User: The target is a VapC toxin family PIN domain ribonuclease from Acidobacteriota.

Target sequence: MSSFVLDNSISAAWCFQDQSTDYTEAVLGSLIAGAEAIVPAIWKLELANALVVAERRKKIAPEKSARFLRDLQQFAISMDLDGLEYVFATVLEHARLYHRSVYDASYLELAHRRRLPLATKDEPLLQAAKTLGISAFQP

Starting nanobody, numbered sequentially: QVQLVESGGALVQPGGSLRLSCAASGFSPPIFLTRWYRQAPGKEREWVAGMVSIRDRTSYEDSVKGRFTISRDDARNTVYLQMNSLKPEDTAVYYCNVGKNGRYWGQGTQVTVSS

The predicted pose of the binder on its target:
Amino acid sequence: MSSFVLDNSISAAWCFQDQSTDYTEAVLGSLIAGAEAIVPAIWKLELANALVVAERRKKIAPEKSARFLRDLQQFAISMDLDGLEYVFATVLEHARLYHRSVYDASYLELAHRRRLPLATKDEPLLQAAKTLGISAFQP
Amino acid sequence: QVQLVESGGALVQPGGSLRLSCAASGFSPPIFLTRWYRQAPGKEREWVAGMVSIRDRTSYEDSVKGRFTISRDDARNTVYLQMNSLKPEDTAVYYCNVGKNGRYWGQGTQVTVSS
């Protein structure tokens, strides 16, 4: 059984075909095969926001958004709440150091603390992860 | 009450084909993620194939790619595993698996590939 930290750039790509890559599909294939994803609390807010923005732009119907969210619940995606304890400390510090949002830094903190690889399409986030000794998830 | 019933397992010669079915009932909402597993005697249960309704994506364990095809009939709430070019090493009890975090399992159907 493999575990990895799932960035929203990957999960959003499952909903929006124009964001799909071979990598995002391979990560989905890992979940289909029974891998476990771990996410910080911000992940739900980011995904919900991506859907709301897309709905306002008429890129997706609200019914399809609701179906997508319901379907995701069947995967082994677990939320890590321990990271909230470090938001005003490590997360904030890493956001400043790597010039990333605290939202992105929450993924770095989680992957670092849990010693898990990170699945993301965001190259600057991947570079920050590499500097912290966090590997990219290889499906 | 959620129920999964696998069927279609049989004795077949090497090179033959079988289609397994997994009939699901009692689910609300409809099934999104379905997996097939198999377990040979004395071995750990292993993942074989899976399917999600997100743009009908499928995934296969390497040893069955090109030989096995997972599909679904939403009207019948049934998932299928078409198995072609069967080999003796495919001999196992085959299980379907659905639900949140793979919670629900059928009782299995025996596939035996033997001369």

Expert: Every structure and binding outcome here is a computed prediction, not an assay result.

User: The first trial is V52→I + I54→Y in CDR2. Binder V52 touches target I32 and F75, and I54 touches target F68. Gain, loss or no change?

Expert: A large predicted gain, making this the parent sequence. I52 additionally reaches target L28 and D71. Y54 lies against target C15, K64 and F68, hydrogen-bonding to C15's backbone and, through its own backbone, to D71. The larger side chains probably fill the surface better, though their contributions can't be separated.

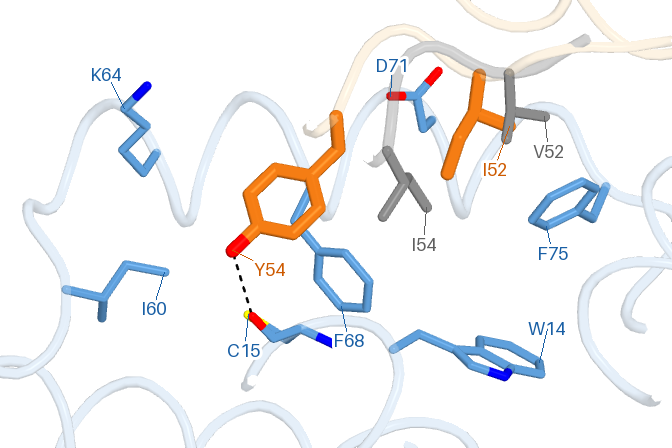
V52→I + I54→Y near target C15, F68 and F75, with old side chains gray, new ones orange and target residues blue. In every panel, a dashed line is a polar contact in that particular model; the text counts only contacts that most of the models share.

User: Next is L33→P + Y54→F. Binder L33 touches target I32, Q74 and F75 and has a backbone hydrogen bond to D71; Y54 bonds to target C15. Does the binder attach better?

Expert: No, it is predicted to attach less well. P33 keeps only target Q74, and F54 loses its hydrogen bonds. Removing leucine's bulk and backbone NH, or tyrosine's hydroxyl, could explain it.

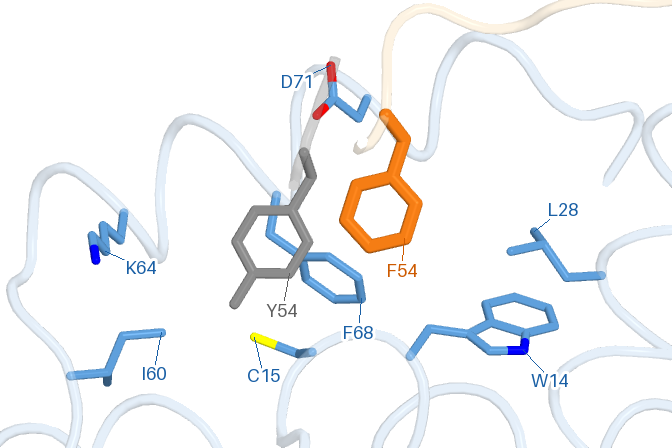
Y54→F near target W14, C15 and F68.

User: Would L33→D + Y54→N, replacing the same contacts with target F75 and F68, bind better or worse than the parent sequence?

Expert: Far worse, in the prediction, with no reliable pose. Small polar side chains probably suit these aromatic neighbors poorly.

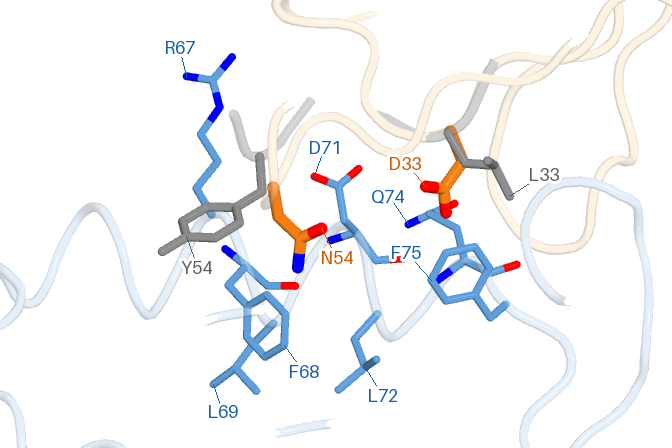
L33→D + Y54→N, overlaid on the parent pose, near target F68, D71 and F75.

User: Consider I52→K + S53→W + T58→M + G99→Q. Binder I52 sits against target I32 and F75, S53 hydrogen-bonds to target R67 and D71, and T58 and G99 graze the target. Hypothetically, better or worse?

Expert: Much worse, as modelled, and the binder's placement is uncertain. Lysine may bury a charge among hydrophobic residues, and tryptophan may crowd the site.

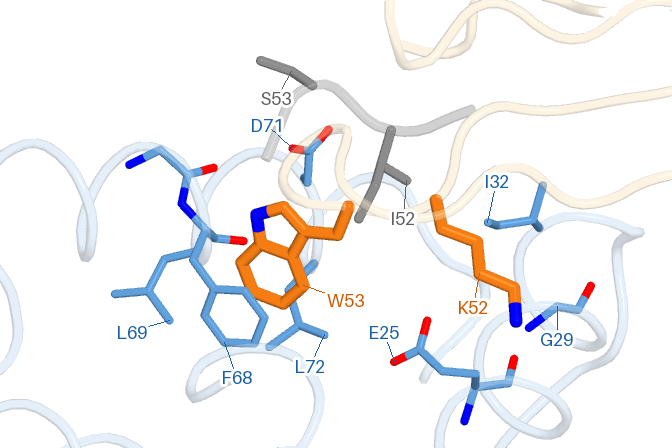
I52→K + S53→W, overlaid on the parent pose, near target I32, R67 and D71.

User: How would T58→R + G99→R change engagement? Binder T58 only brushes target I32, and G99 target Q74.

Expert: Predicted engagement weakens sharply. R58 finds no lasting partner, while R99 meets target Q74 and A76. Binder I52 loses target D71 and Y54 its bond to target C15, suggesting a disturbed fit.

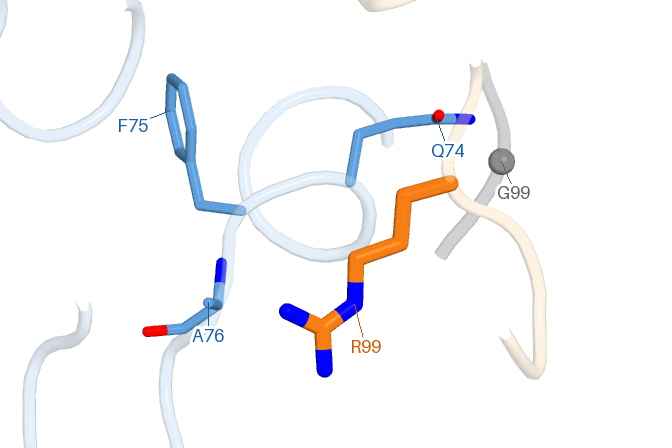
G99→R near target Q74 and A76, with the parent overlaid on the new pose.

User: Binder P30 touches target R67, and S59 target G29 and I32. Gain, loss or no change from P30→Y + S59→L?

Expert: A large predicted loss. Y30 merely skims target Q74, L59 adds no partners, and binder F32 and I52 both lose target D71. The extra bulk may displace the loops.

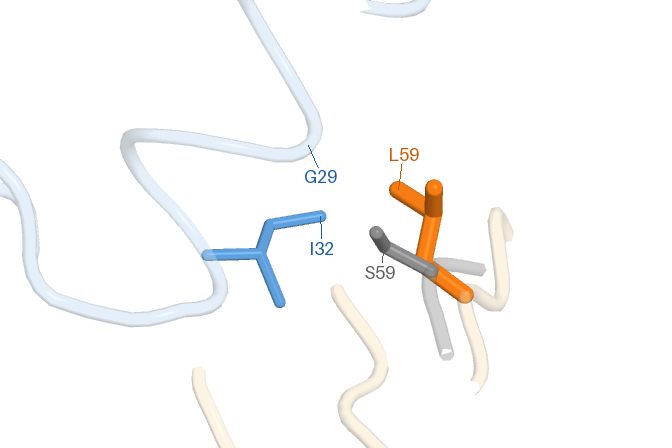
S59→L near target G29 and I32.

User: Now F32→R + T34→A + R55→G + N101→R. Binder F32 touches target R67, R70, D71 and Q74. T34 has no stable contact, R55 hydrogen-bonds to target Q17, and N101 grazes target Q74. Is attachment better?

Expert: Yes, predicted attachment improves, and this becomes the parent sequence. R32 forms a salt bridge with target D71, despite the like charge of target R70 nearby. R101 makes a backbone-to-backbone hydrogen bond with target Q74 and touches A76, while A34 and G55 have no lasting contacts. The polar pairings may help, but no mutation is isolated.

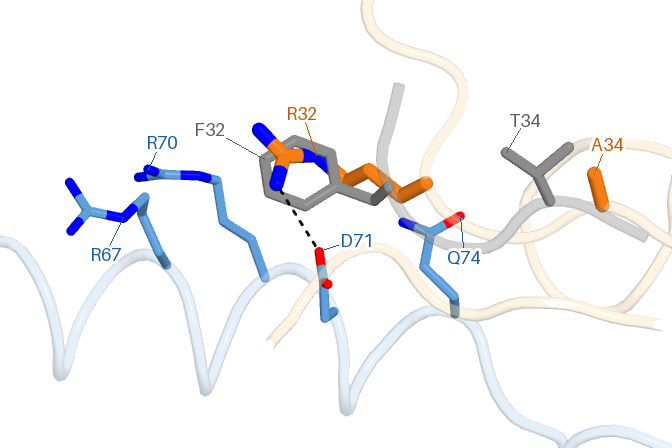
F32→R + T34→A near target R70, D71 and Q74.

User: Take R32→W + G50→R + I52→V + R57→K. Binder R32 pairs with target D71, G50 grazes target I32, and I52 covers target I32 and F75. R57 pairs with target E25 and bonds to W14's backbone. Better or worse than the parent sequence?

Expert: Far worse by prediction, with no dependable pose. Arginine may not fit where glycine sat, and lysine may not reproduce R57's bonds.

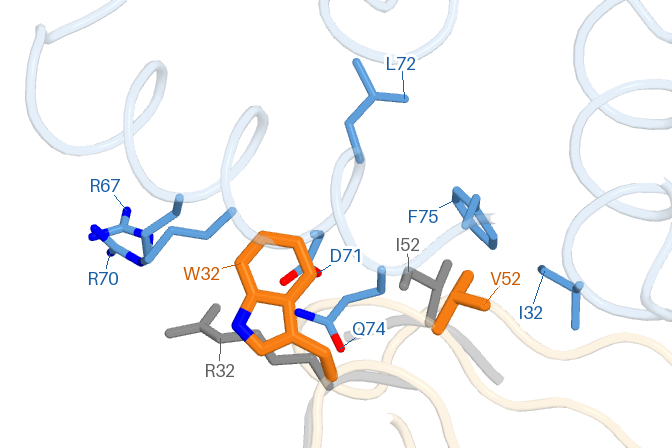
R32→W + I52→V, overlaid on the parent pose, near target I32, D71 and F75.

User: Hypothetically, would R32→L + I52→G, at the salt bridge to target D71 and the contact with target I32 and F75, be better or worse?

Expert: Much worse, as computed. L32 keeps target R70 and Q74, G52 hardly reaches target I32, and binder S53 loses its bonds to target D71. Glycine probably leaves a hollow, though the salt bridge disappears too.

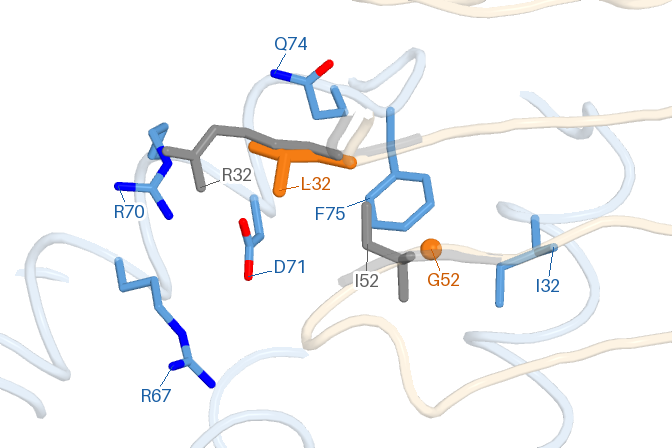
R32→L + I52→G near target I32, D71 and F75.

User: How would S28→T + P29→G + P30→R + K100→E change engagement? Only binder K100 has stable contacts, touching target Q73 and Q74 and bonding to Q74 through its backbone.

Expert: Predicted engagement is essentially unchanged. The CDR1 replacements stay off the target, and E100 keeps those contacts. Charge seems unimportant there, as fits a backbone bond.

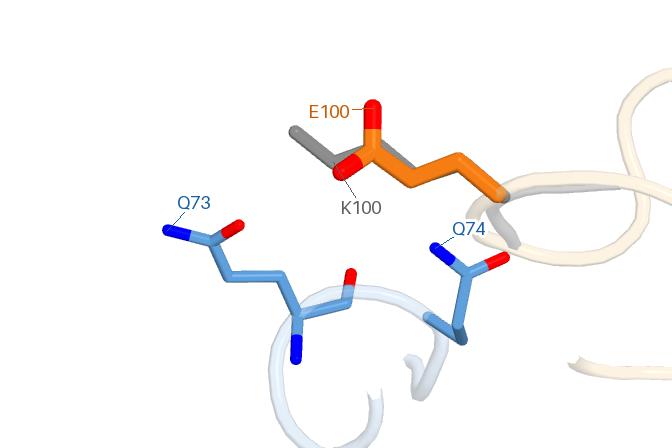
K100→E near target Q73 and Q74.

User: Binder R32 pairs with target D71, and R101 contacts target Q74 and A76. Gain, loss or no change from R32→L + R101→N?

Expert: No real change is predicted. N101 keeps the same contacts, while the salt bridge and binder S53's bonds to target D71 vanish. These look dispensable, which points to I52→G as the likely problem in the earlier R32→L trial.

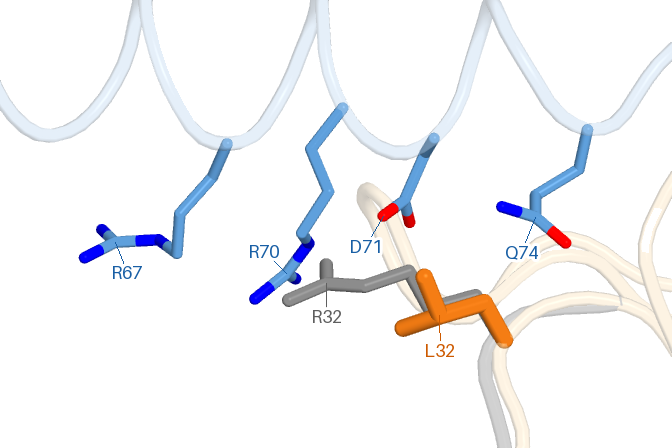
R32→L near target R70, D71 and Q74.

User: Next is R32→K + R35→E + R57→K + S59→T. Binder R32 and R57 pair with target D71 and E25. R35 hydrogen-bonds to the backbone of target L31 and I32, and S59 touches target I32. Does it attach better?

Expert: No, predicted attachment is far poorer, without a trustworthy pose. Glutamate cannot donate hydrogen bonds to backbone carbonyls as arginine can, one plausible cause among several.

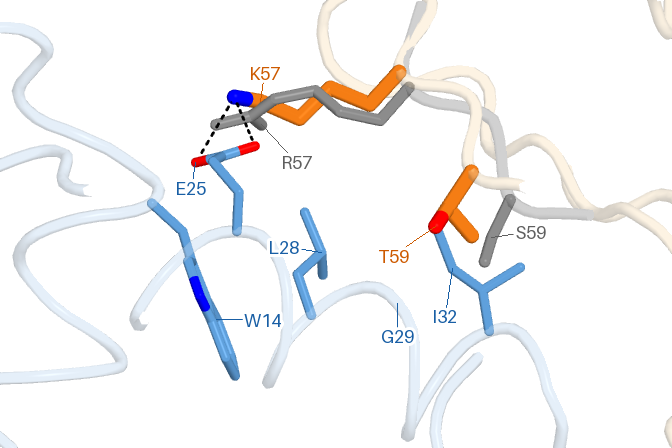
R57→K + S59→T near target W14, E25 and I32.

User: Consider R35→F + I52→K + T58→W + R101→T. Binder R35, I52 and, faintly, T58 all meet target I32, and R101 bonds to target Q74. Better or worse than the parent sequence?

Expert: Far worse in the model, which finds no convincing placement. Losing R35's hydrogen bonds or putting charge at binder position 52 could be responsible.

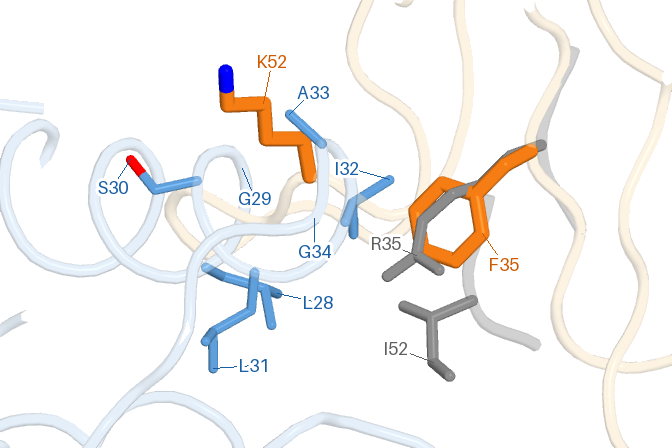
R35→F + I52→K, overlaid on the parent pose, near target L31 and I32.

User: Now R32→I + R35→A + I52→F + G99→Y. The old residues respectively pair with target D71, bond to the target's backbone, cover target I32 and F75, and graze target Q74. Hypothetically, better or worse?

Expert: Much worse, as predicted. Binder I32 and Y99 touch target Q74, and F52 keeps the hydrophobic contacts, but A35 loses its hold on the target. Binder S53 and Y54 also lose backbone bonds to target D71. Missing R35 or crowding by the new rings may explain it.

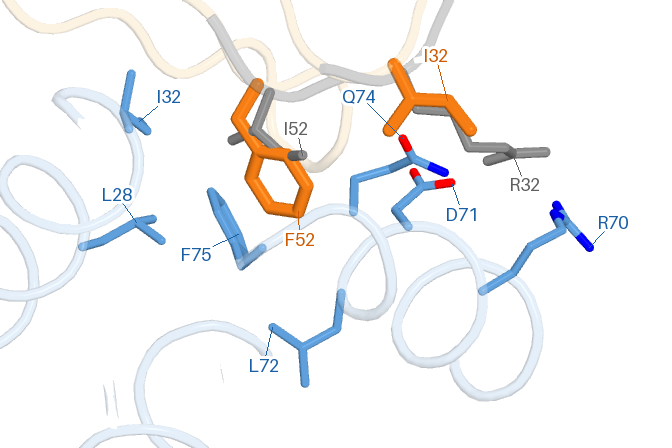
R32→I + I52→F near target I32, D71 and F75.

User: How would I52→V + Y54→I change engagement? Binder I52 touches target I32, D71, Q74 and F75, while Y54 spans target C15, K64, R67, F68 and D71.

Expert: Predicted engagement stays about the same. V52 retains target I32 and F75, while I54 touches target F68 and L72 and keeps the backbone bond to D71. Hydrophobic coverage apparently suffices here. The contacts don't explain why reversing the first trial's large gain now costs so little.

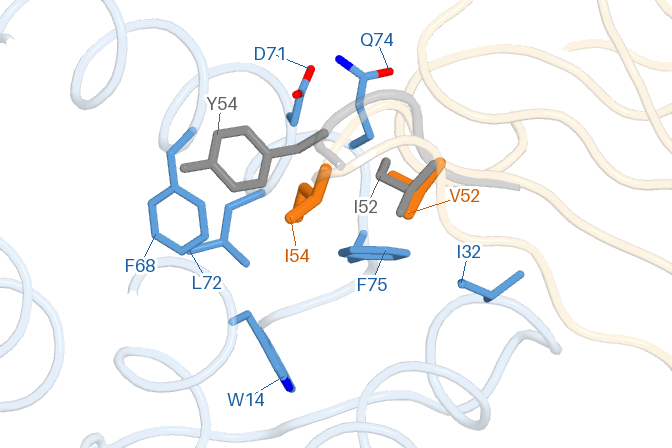
I52→V + Y54→I near target I32, F68 and F75.

User: Binder S28 has no lasting contact, and K100 meets target Q73 and Q74. Gain, loss or no change from S28→T + K100→R?

Expert: No appreciable predicted change. T28 stays clear, while R100 keeps the backbone bond to target Q74 and adds a bond to Q73's backbone. That addition may be too exposed to matter.

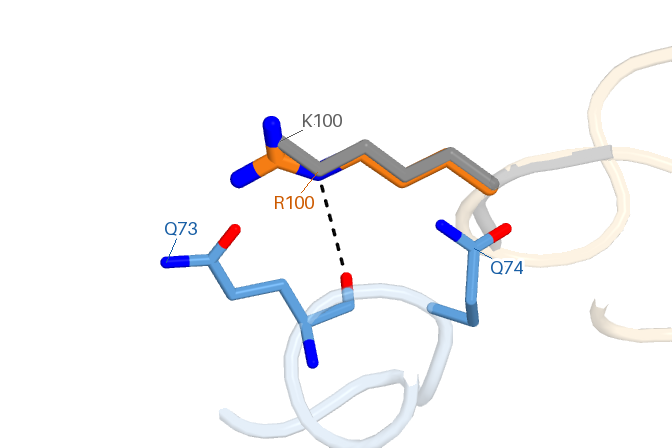
K100→R near target Q73 and Q74.

User: Binder I52 covers target I32 and F75, and K100's backbone bonds to target Q74. Does I52→T + K100→L attach better?

Expert: No, it is predicted to attach far less well. T52 keeps only target I32, and L100 touches target Q73 and Q74 without the backbone bond. Since similarly sized valine is tolerated, threonine's polarity is suspect, though L100 may contribute.

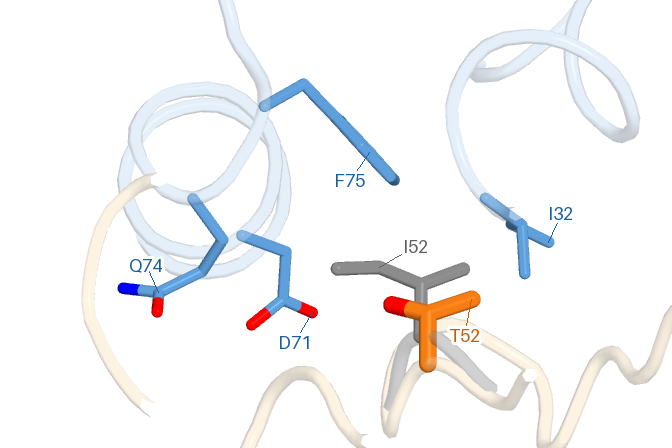
I52→T near target I32 and F75.

User: Which design is best overall, and what does this target want?

Expert: The best carries F32→R + T34→A + V52→I + I54→Y + R55→G + N101→R. Its modelled interface is confident, and its predicted binding is far better than the start's.

Final sequence: QVQLVESGGALVQPGGSLRLSCAASGFSPPIRLARWYRQAPGKEREWVAGMISYGDRTSYEDSVKGRFTISRDDARNTVYLQMNSLKPEDTAVYYCNVGKRGRYWGQGTQVTVSS

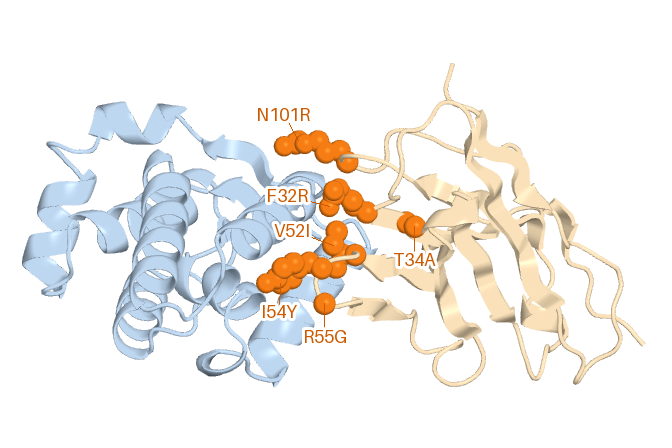
The final complex, with the target pale blue, the binder pale orange and mutated side chains as orange spheres.

The predictions favor hydrophobic coverage of target I32, F75 and F68: leucine at binder position 33, isoleucine or valine at 52, and tyrosine or isoleucine at 54. Binder W47 also rests on target I32 and A33.

They favor keeping binder R35 against the backbone of target L31 and I32, R57 against target E25, and backbone bonds from binder positions 54 to target D71 and 100 and 101 to target Q74. Binder position 32 tolerates arginine or leucine, 100 either charge, and 101 arginine or asparagine.

They disfavor glycine or polar residues at binder position 52, replacing L33, R35 or R57, and added bulk at 50, 53, 58, 59 or 99. All these changes come in combinations, so each individual warning remains an inference.